Side-chain swaps in a minibinder against cytidine deaminase

The target is a cytidine deaminase from Spirochaetaceae, possibly a single domain of it: MNNEEMIRRELLQSARKARENAYAPYSGFRVGAAIRLAGSGEIIAGCNVENVSYGATICAERTAILRAIARAGPDRVRGSVEDLVVVTDADPPAVPCALCLQVLQEFCTPHLRIHLADLERIHRTLTLGELLPYPFSSFKG

The starting design is an 89-residue minibinder: GGYSEEDYEELEEIAEDEFEEFLEESEDIDDEEDFNKNAHKHKYKMQSKASQEYLEAKDKGLSFDIYLLIQLIFILKLEFVKYEKFVLQ

This is the structural model for those sequences.
Amino acid sequence: MNNEEMIRRELLQSARKARENAYAPYSGFRVGAAIRLAGSGEIIAGCNVENVSYGATICAERTAILRAIARAGPDRVRGSVEDLVVVTDADPPAVPCALCLQVLQEFCTPHLRIHLADLERIHRTLTLGELLPYPFSSFKG
Amino acid sequence: GGYSEEDYEELEEIAEDEFEEFLEESEDIDDEEDFNKNAHKHKYKMQSKASQEYLEAKDKGLSFDIYLLIQLIFILKLEFVKYEKFVLQ
């Protein structure tokens, strides 16, 4: 198993573990996520947390990023997220929604690798640049 | 011009159709917890359909800001229906 496969396996395991803590009493749709930071290779995981006020629901990928920022500060995290894995039991694996993509755009570069997985394996990898060829921040003209 | 204008209309239609389904299914729901379950169900259904349309359209020049706004408006409309049903009544 090469280094990339080891890293992806660790990301998947971390996201799966975090998914077990998801708070999804309304939908039953539990999501885990894990990010990997440049340099240290540190992995931070998160899960979705639903709210009775629907706009207050926080997706798993956002939880992971917010945890990283709260622990290490925004300057450490901005531009330093190399990988994100998202784990669901959806078939096909879920793509981050528009809100989550906008949060990723705020903190991540177009080179961020986004791995869409079920509970067993990664099915698809896209970059943030591929998902957002025309991001909101480019509308500043 | 271009394909992005037609794909914008398709995103709006997806959201409008899903919201109409939500309203229809919620008409007879009197329990707030069951209402919340139905609202989250339709939120994820809208997000799933809209993300599929967006993935097909993004390479044709569709702007992400319009997709983001449609999703935000959908969530606000769900919140407003809940407010009208359980707070104002």
């Amino acid at each position: 198993m090469n280094n990339e496969e080891m890293i992806r396996r660790e990301l998947l395991q971390s996201a799966r573990k975090a998914r077990e803590n998801a708070y999804a009493p309304y939908s039953g749709f539990r999501v885990g996520a894990a990010i990997r930071l440049a340099g240290s290779g540190e992995i931070i995981a998160g899960c979705n947390v639903e709210n009775v006020s629907y706009g207050a629901t926080i997706c798993a990928e956002r939880t992971a990023i917010l945890r990283a920022i709260a622990r290490a500060g925004p300057d450490r995290v901005r531009g330093s997220v190399e990988d994100l894995v998202v784990v669901t039991d959806a078939d096909p694996p879920a793509v981050p929604c528009a809100l989550c993509l906008q949060v990723l755009q705020e903190f991540c570069t177009p080179h961020l690798r986004i791995h869409l997985a079920d509970l067993e394996r990664i099915h698809r990898t896209l970059t943030l640049g591929e998902l957002l060829p025309y991001p909101f921040s480019s509308f500043k003209g | 011009g271009g394909y992005s204008e037609e794909d914008y209309e398709e995103l709006e239609e997806i959201a409008e159709d899903e919201f109409e389904e939500f309203l229809e299914e919620s008409e007879d729901i009197d329990d707030e917890e069951d209402f919340n379950k139905n609202a989250h169900k339709h939120k994820y259904k809208m997000q799933s359909k809209a993300s599929q349309e967006y993935l097909e359209a993004k390479d044709k020049g569709l702007s992400f800001d319009i997709y983001l706004l449609i999703q935000l408006i959908f969530i606000l409309k769900l919140e407003f229906v809940k407010y009208e049903k359980f707070v104002l009544q």

All structures here, and all verdicts on whether a swap strengthens, weakens or maintains binding, come from computation rather than experiment.

The binder meets the target with helices 2 and 3. At one end, its N36, A39, H40, I75, L78 and E79 surround target Y54. In the middle, its Y67, L68, Q71 and L72 cover the target's C97 to L99 stretch. At the other end, binder K58 and F64 reach the target's C-terminal segment. Each candidate is built on and compared with the baseline, the best design so far. Swapped residues always belong to the binder.

1. Q71E replaces a helix 3 glutamine that rests against target C97, A98 and L99 and hydrogen-bonds to the A98 backbone. Predicted affinity is about the same, and the baseline stays. The glutamate bonds to the backbone of both A98 and L99 but loses its packing on L99, perhaps an even trade.

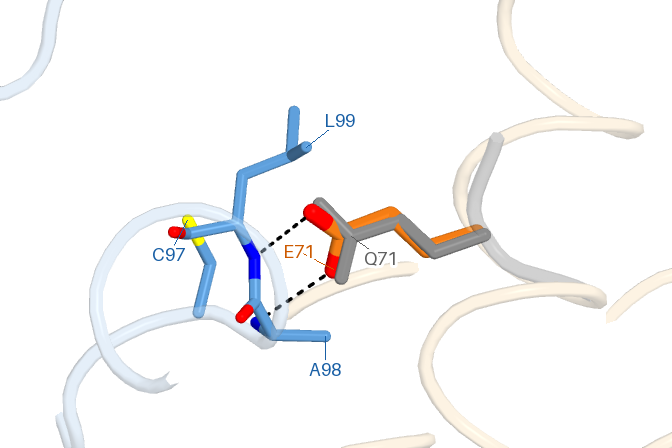
Q71E beside target C97, A98 and L99, with the old side chain gray, the new one orange and target residues blue. These views use one predicted model apiece and draw its polar contacts as dashes; the text goes by what most predictions agree on, which may be fewer bonds.

2. Q71F alters the same glutamine, while E79W replaces a helix 3 glutamate that touches target S53 and Y54, hydrogen-bonding to S53 and the backbone of Y54 and G55. Predicted affinity decreases sharply, so neither is kept. The phenylalanine still meets target C97, A98 and L99, but the tryptophan only grazes its site. Both positions lose their hydrogen bonds, a plausible cause.

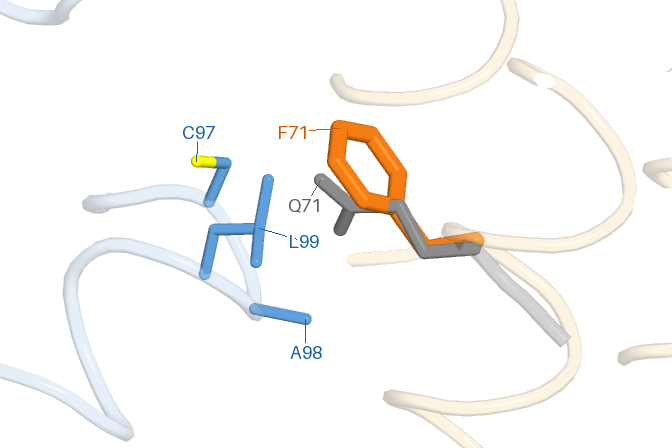
Q71F with target C97, A98 and L99.

3. E79R alone changes the glutamate bonded to target S53, Y54 and G55. Predicted affinity decreases, and the baseline stands. Arginine retains only the S53 bond. Backbone NH groups near the start of a helix often welcome a carboxylate, which may explain why a long, positive side chain does worse.

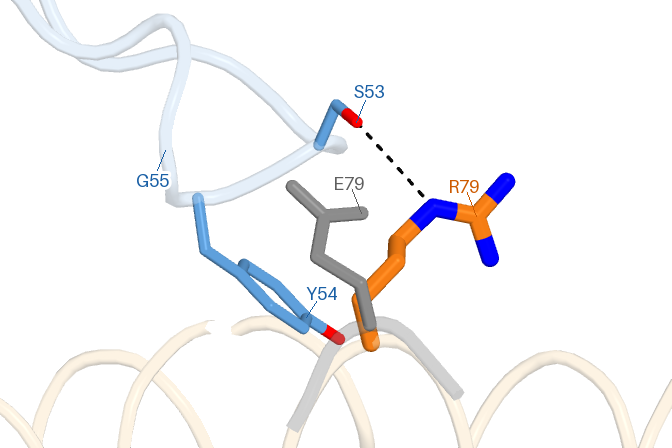
E79R with target S53, Y54 and G55.

4. K43F replaces a helix 2 lysine that brushes target T57, and E79P replaces the glutamate at target S53 to G55. A large decrease in predicted affinity rules the pair out. The binder cannot be placed reliably, so there are no contacts to interpret. Proline removes the carboxylate and may distort helix 3, though K43F could contribute.

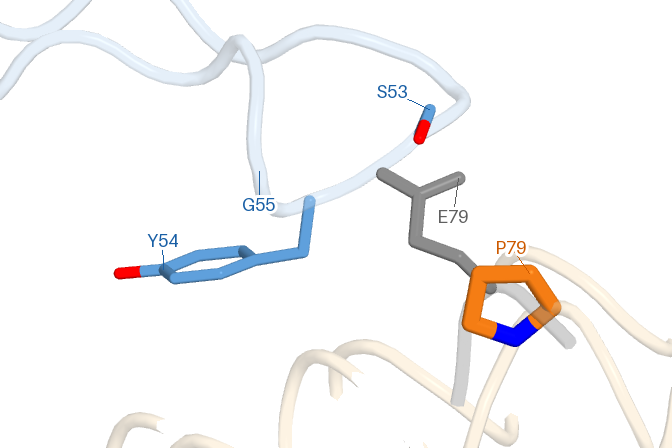
E79P with target S53, Y54 and G55.

5. K43L changes that lysine near target T57, and Y44R replaces the adjacent tyrosine, which lies against target S27 and F29 and hydrogen-bonds to E50. Predicted affinity increases, and both swaps enter the baseline. The leucine has no lasting target contact, the arginine keeps only F29, and binder N36 gains target V52. These contacts do not readily explain the improvement.

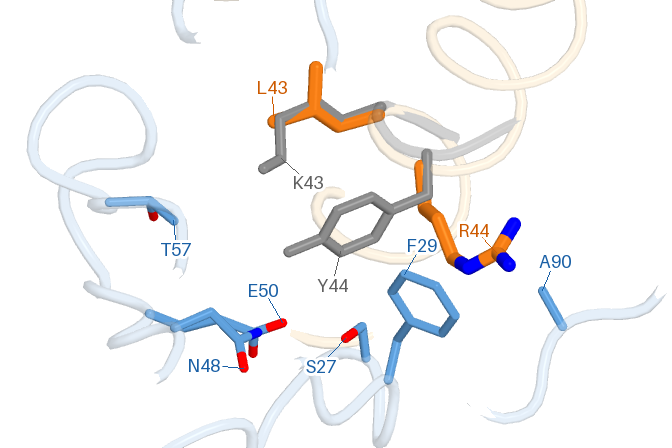
Y44R and K43L with target residues including S27, F29, E50 and T57.

6. S48H replaces a helix 2 serine with no regular target partner, and Q71E revisits the glutamine now touching target C97 and A98. The pair increases predicted affinity and becomes the baseline. Histidine reaches target P92, while glutamate again bonds to the A98 and L99 backbone. Since Q71E alone is neutral on the starting design, the histidine ring lying against proline is the likelier source of the gain.

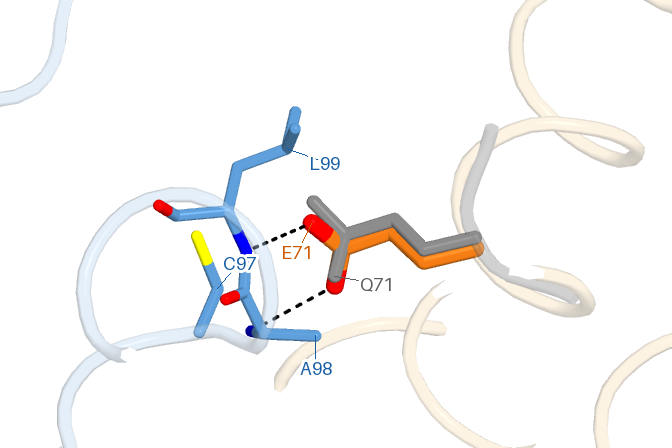
Q71E with target C97, A98 and L99.

7. R44F changes the arginine on target F29, and L78M changes a helix 3 leucine on target Y54. Predicted affinity holds roughly steady, leaving the baseline as it is. Each new side chain keeps the same partner, suggesting some latitude in shape. Elsewhere, additions such as a bond from binder Q52 to the target P93 backbone may offset lost contact with target F136.

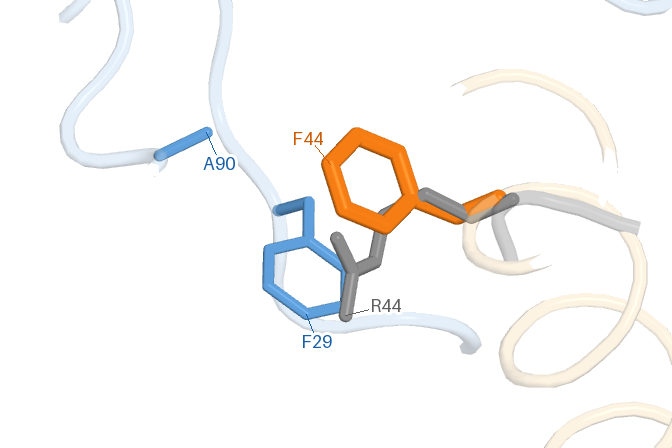
R44F with target F29 and A90.

8. L62R replaces a loop leucine that skims target Y134, and F64Y alters a helix 3 ring nestled among target A98, L101, Q102 and L132. With predicted affinity little changed, neither is adopted. The arginine finds no stable partner, while the tyrosine hydrogen-bonds to Q102 and the A98 backbone. Neighboring contacts shift, and binder K58 loses target E130, so gains and losses may cancel.

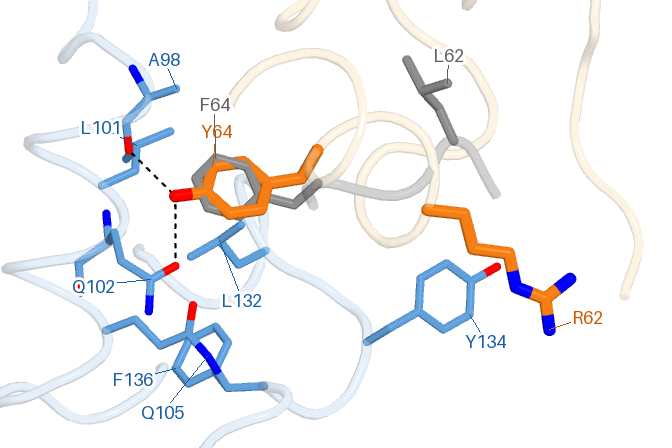
F64Y and L62R with target residues including A98, L101, Q102, L132 and Y134.

9. K37M replaces a helix 2 lysine lying on target Y26, and L78K replaces the leucine against target Y54. Predicted affinity decreases greatly, and both are discarded. The two contacts persist, but binder N36 no longer packs against target Y54. A charge in the largely nonpolar surroundings of that ring is a likely cost, although the swaps are not tested separately.

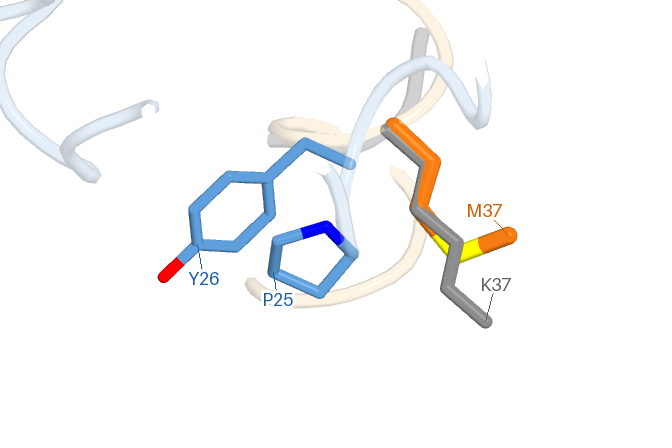
K37M with target P25 and Y26.

10. E71I and E79K replace two glutamates, one bonded to the backbone of target A98 and L99, the other to target S53, Y54 and G55. The result is a steep decrease in predicted affinity, so the glutamates stay. Isoleucine scarcely reaches A98, while lysine keeps the S53 bond and touches target Y54. Losing the backbone bonds at both sites probably matters, as in candidate 2.

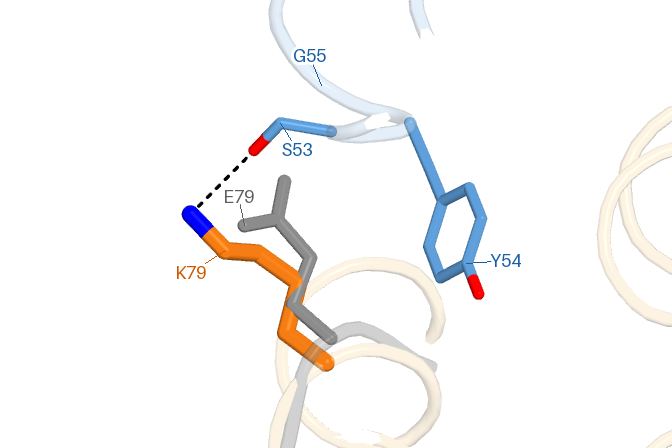
E79K with target S53, Y54 and G55.

11. Two swaps fall in helix 2. N36S shortens an asparagine that touches target Y26, V52 and Y54 and hydrogen-bonds to the last, and L55E replaces a leucine loosely bordering target V95, R124, L126 and L131. Predicted affinity decreases substantially, and the baseline holds. Serine keeps only Y26, while glutamate forms a salt bridge with R124. That bridge apparently cannot repay the lost contacts, the cost of a charge among nonpolar residues, or both.

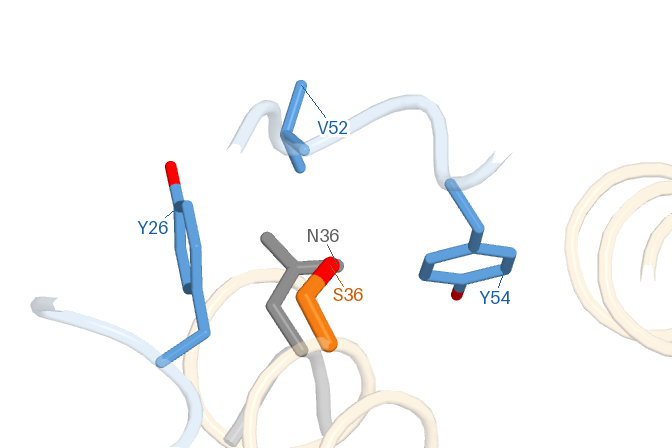
N36S with target Y26, V52 and Y54.

12. N36V changes the same asparagine beside target Y26, V52 and Y54, and R44S shortens the arginine on target F29. This candidate decreases predicted affinity and is set aside. Valine keeps Y26 and V52 but loses target Y54, and serine makes only glancing contact with target S27 and F29. Either loss could be responsible.

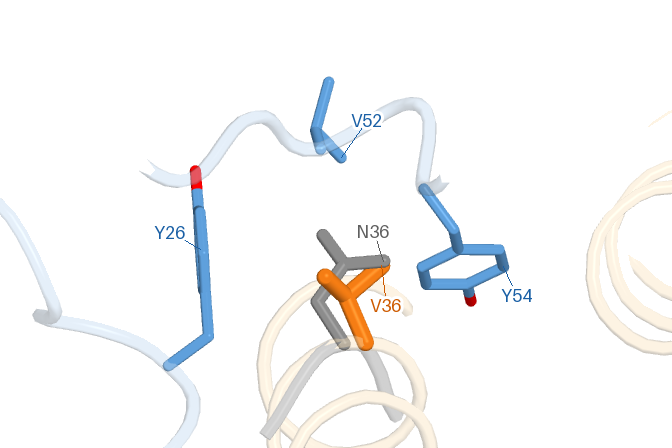
N36V with target Y26, V52 and Y54.

13. Q52Y replaces a helix 2 glutamine at the fringe of target P92, P93 and V95. Predicted affinity increases, and the swap is carried forward. Tyrosine settles against P92 and V95 and hydrogen-bonds to the P93 backbone, while binder L55 also closes on V95. A broad ring with a polar tip seems well matched to this proline-rich loop.

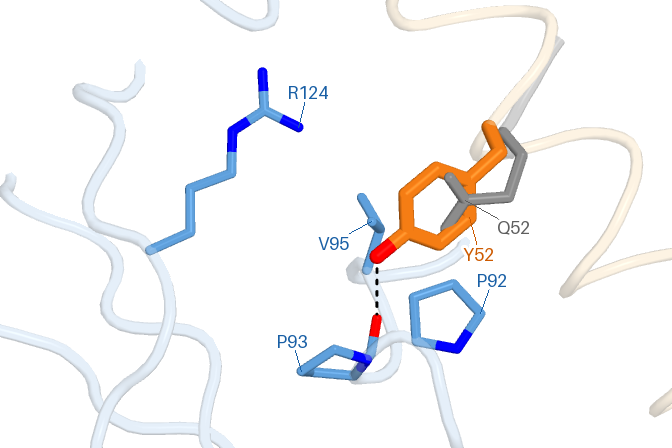
Q52Y with target P92, P93, V95 and R124.

14. D65Q and L72I change helix 3 residues that touch target F136 and L99, respectively. Predicted affinity is essentially unchanged, as is the baseline. Both new side chains keep those partners, which may explain the tolerance. Binder L55 slips off target V95, and binder F64 loses its backbone bond to target Y134, without evident net cost.

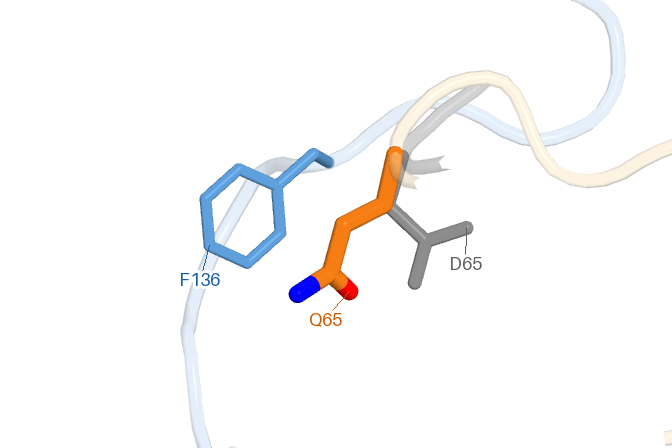
D65Q with target F136.

15. L55N replaces the leucine now resting on target V95. Predicted affinity decreases sharply, so leucine stays. Asparagine only brushes target L131, and the binder's own Y54 loses its bond to that residue's backbone. Taken with L55E, this suggests that the position needs nonpolar bulk, more than the particular V95 contact that candidate 14 does without.

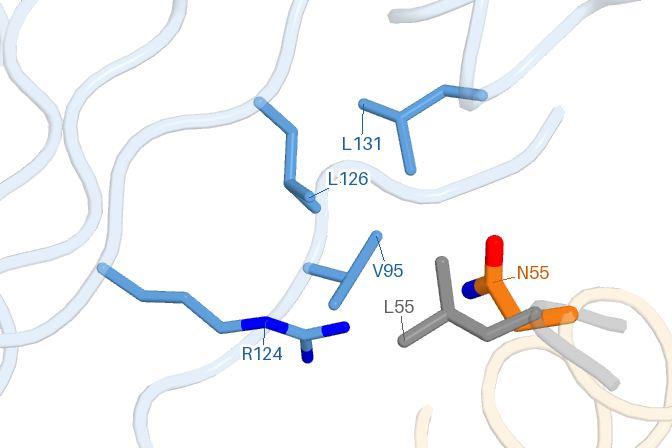
L55N with target V95, R124, L126 and L131.

16. E13K in helix 1 and L69S in helix 3 change residues that make no consistent contact with the target. Predicted affinity stays about level, and neither is retained. The new side chains also leave the target alone, which probably accounts for the result.

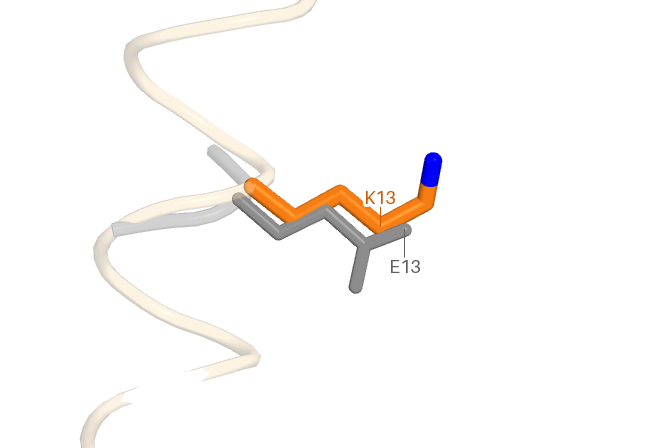
E13K, with no target residue near enough to draw.

17. E53K changes a helix 2 glutamate with no settled target contact, and Y67F removes the hydroxyl from a helix 3 tyrosine on target A98. There is no appreciable change in predicted affinity, and the baseline remains. Lysine stays unengaged, while phenylalanine touches target C97 and A98. Other contacts come and go, but the ring alone appears sufficient here.

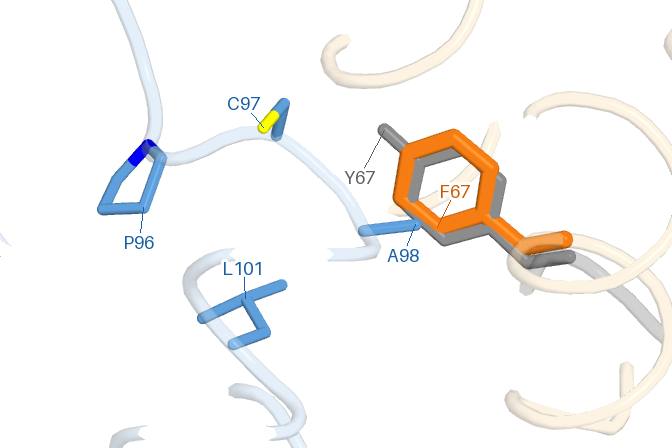
Y67F with target P96, C97, A98 and L101.

The best design is candidate 13, which carries K43L, Y44R, S48H, Q52Y and Q71E. Its interface is modelled with confidence, and its predicted affinity is far above that of the starting design.

Its sequence is: GGYSEEDYEELEEIAEDEFEEFLEESEDIDDEEDFNKNAHKHLRKMQHKASYEYLEAKDKGLSFDIYLLIELIFILKLEFVKYEKFVLQ

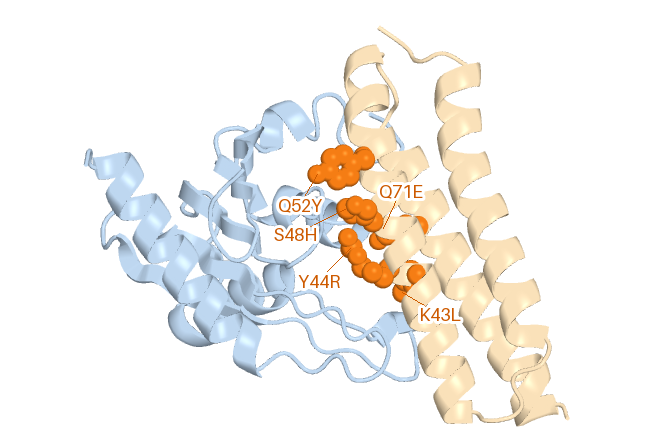
The final complex, with the target pale blue, the binder pale orange and side chains that differ from the start as orange spheres.

The predictions favor a binder that encloses target Y54 and bonds to the backbone beside it. That means glutamate at binder position 79 and, on the weaker evidence of paired swaps, asparagine at 36 and a nonpolar residue at 78. Near target A98, position 71 appears to want a backbone hydrogen-bonding partner, either glutamate or glutamine, with aromatic rings at 64 and 67 and aliphatic side chains at 68 and 72 supplying the packing. Along the target's P92 to V95 loop, the predictions favor tyrosine at 52, leucine at 55 and probably histidine at 48.

They argue against polar replacements at 55 and against giving up the carboxylate at 79. Less certainly, they disfavor nonpolar residues at 71, lysine at 78 and side chains at 36 that lose touch with target Y54. An added hydrogen bond or salt bridge does not ensure higher predicted affinity, so each should be weighed against the contacts lost around it.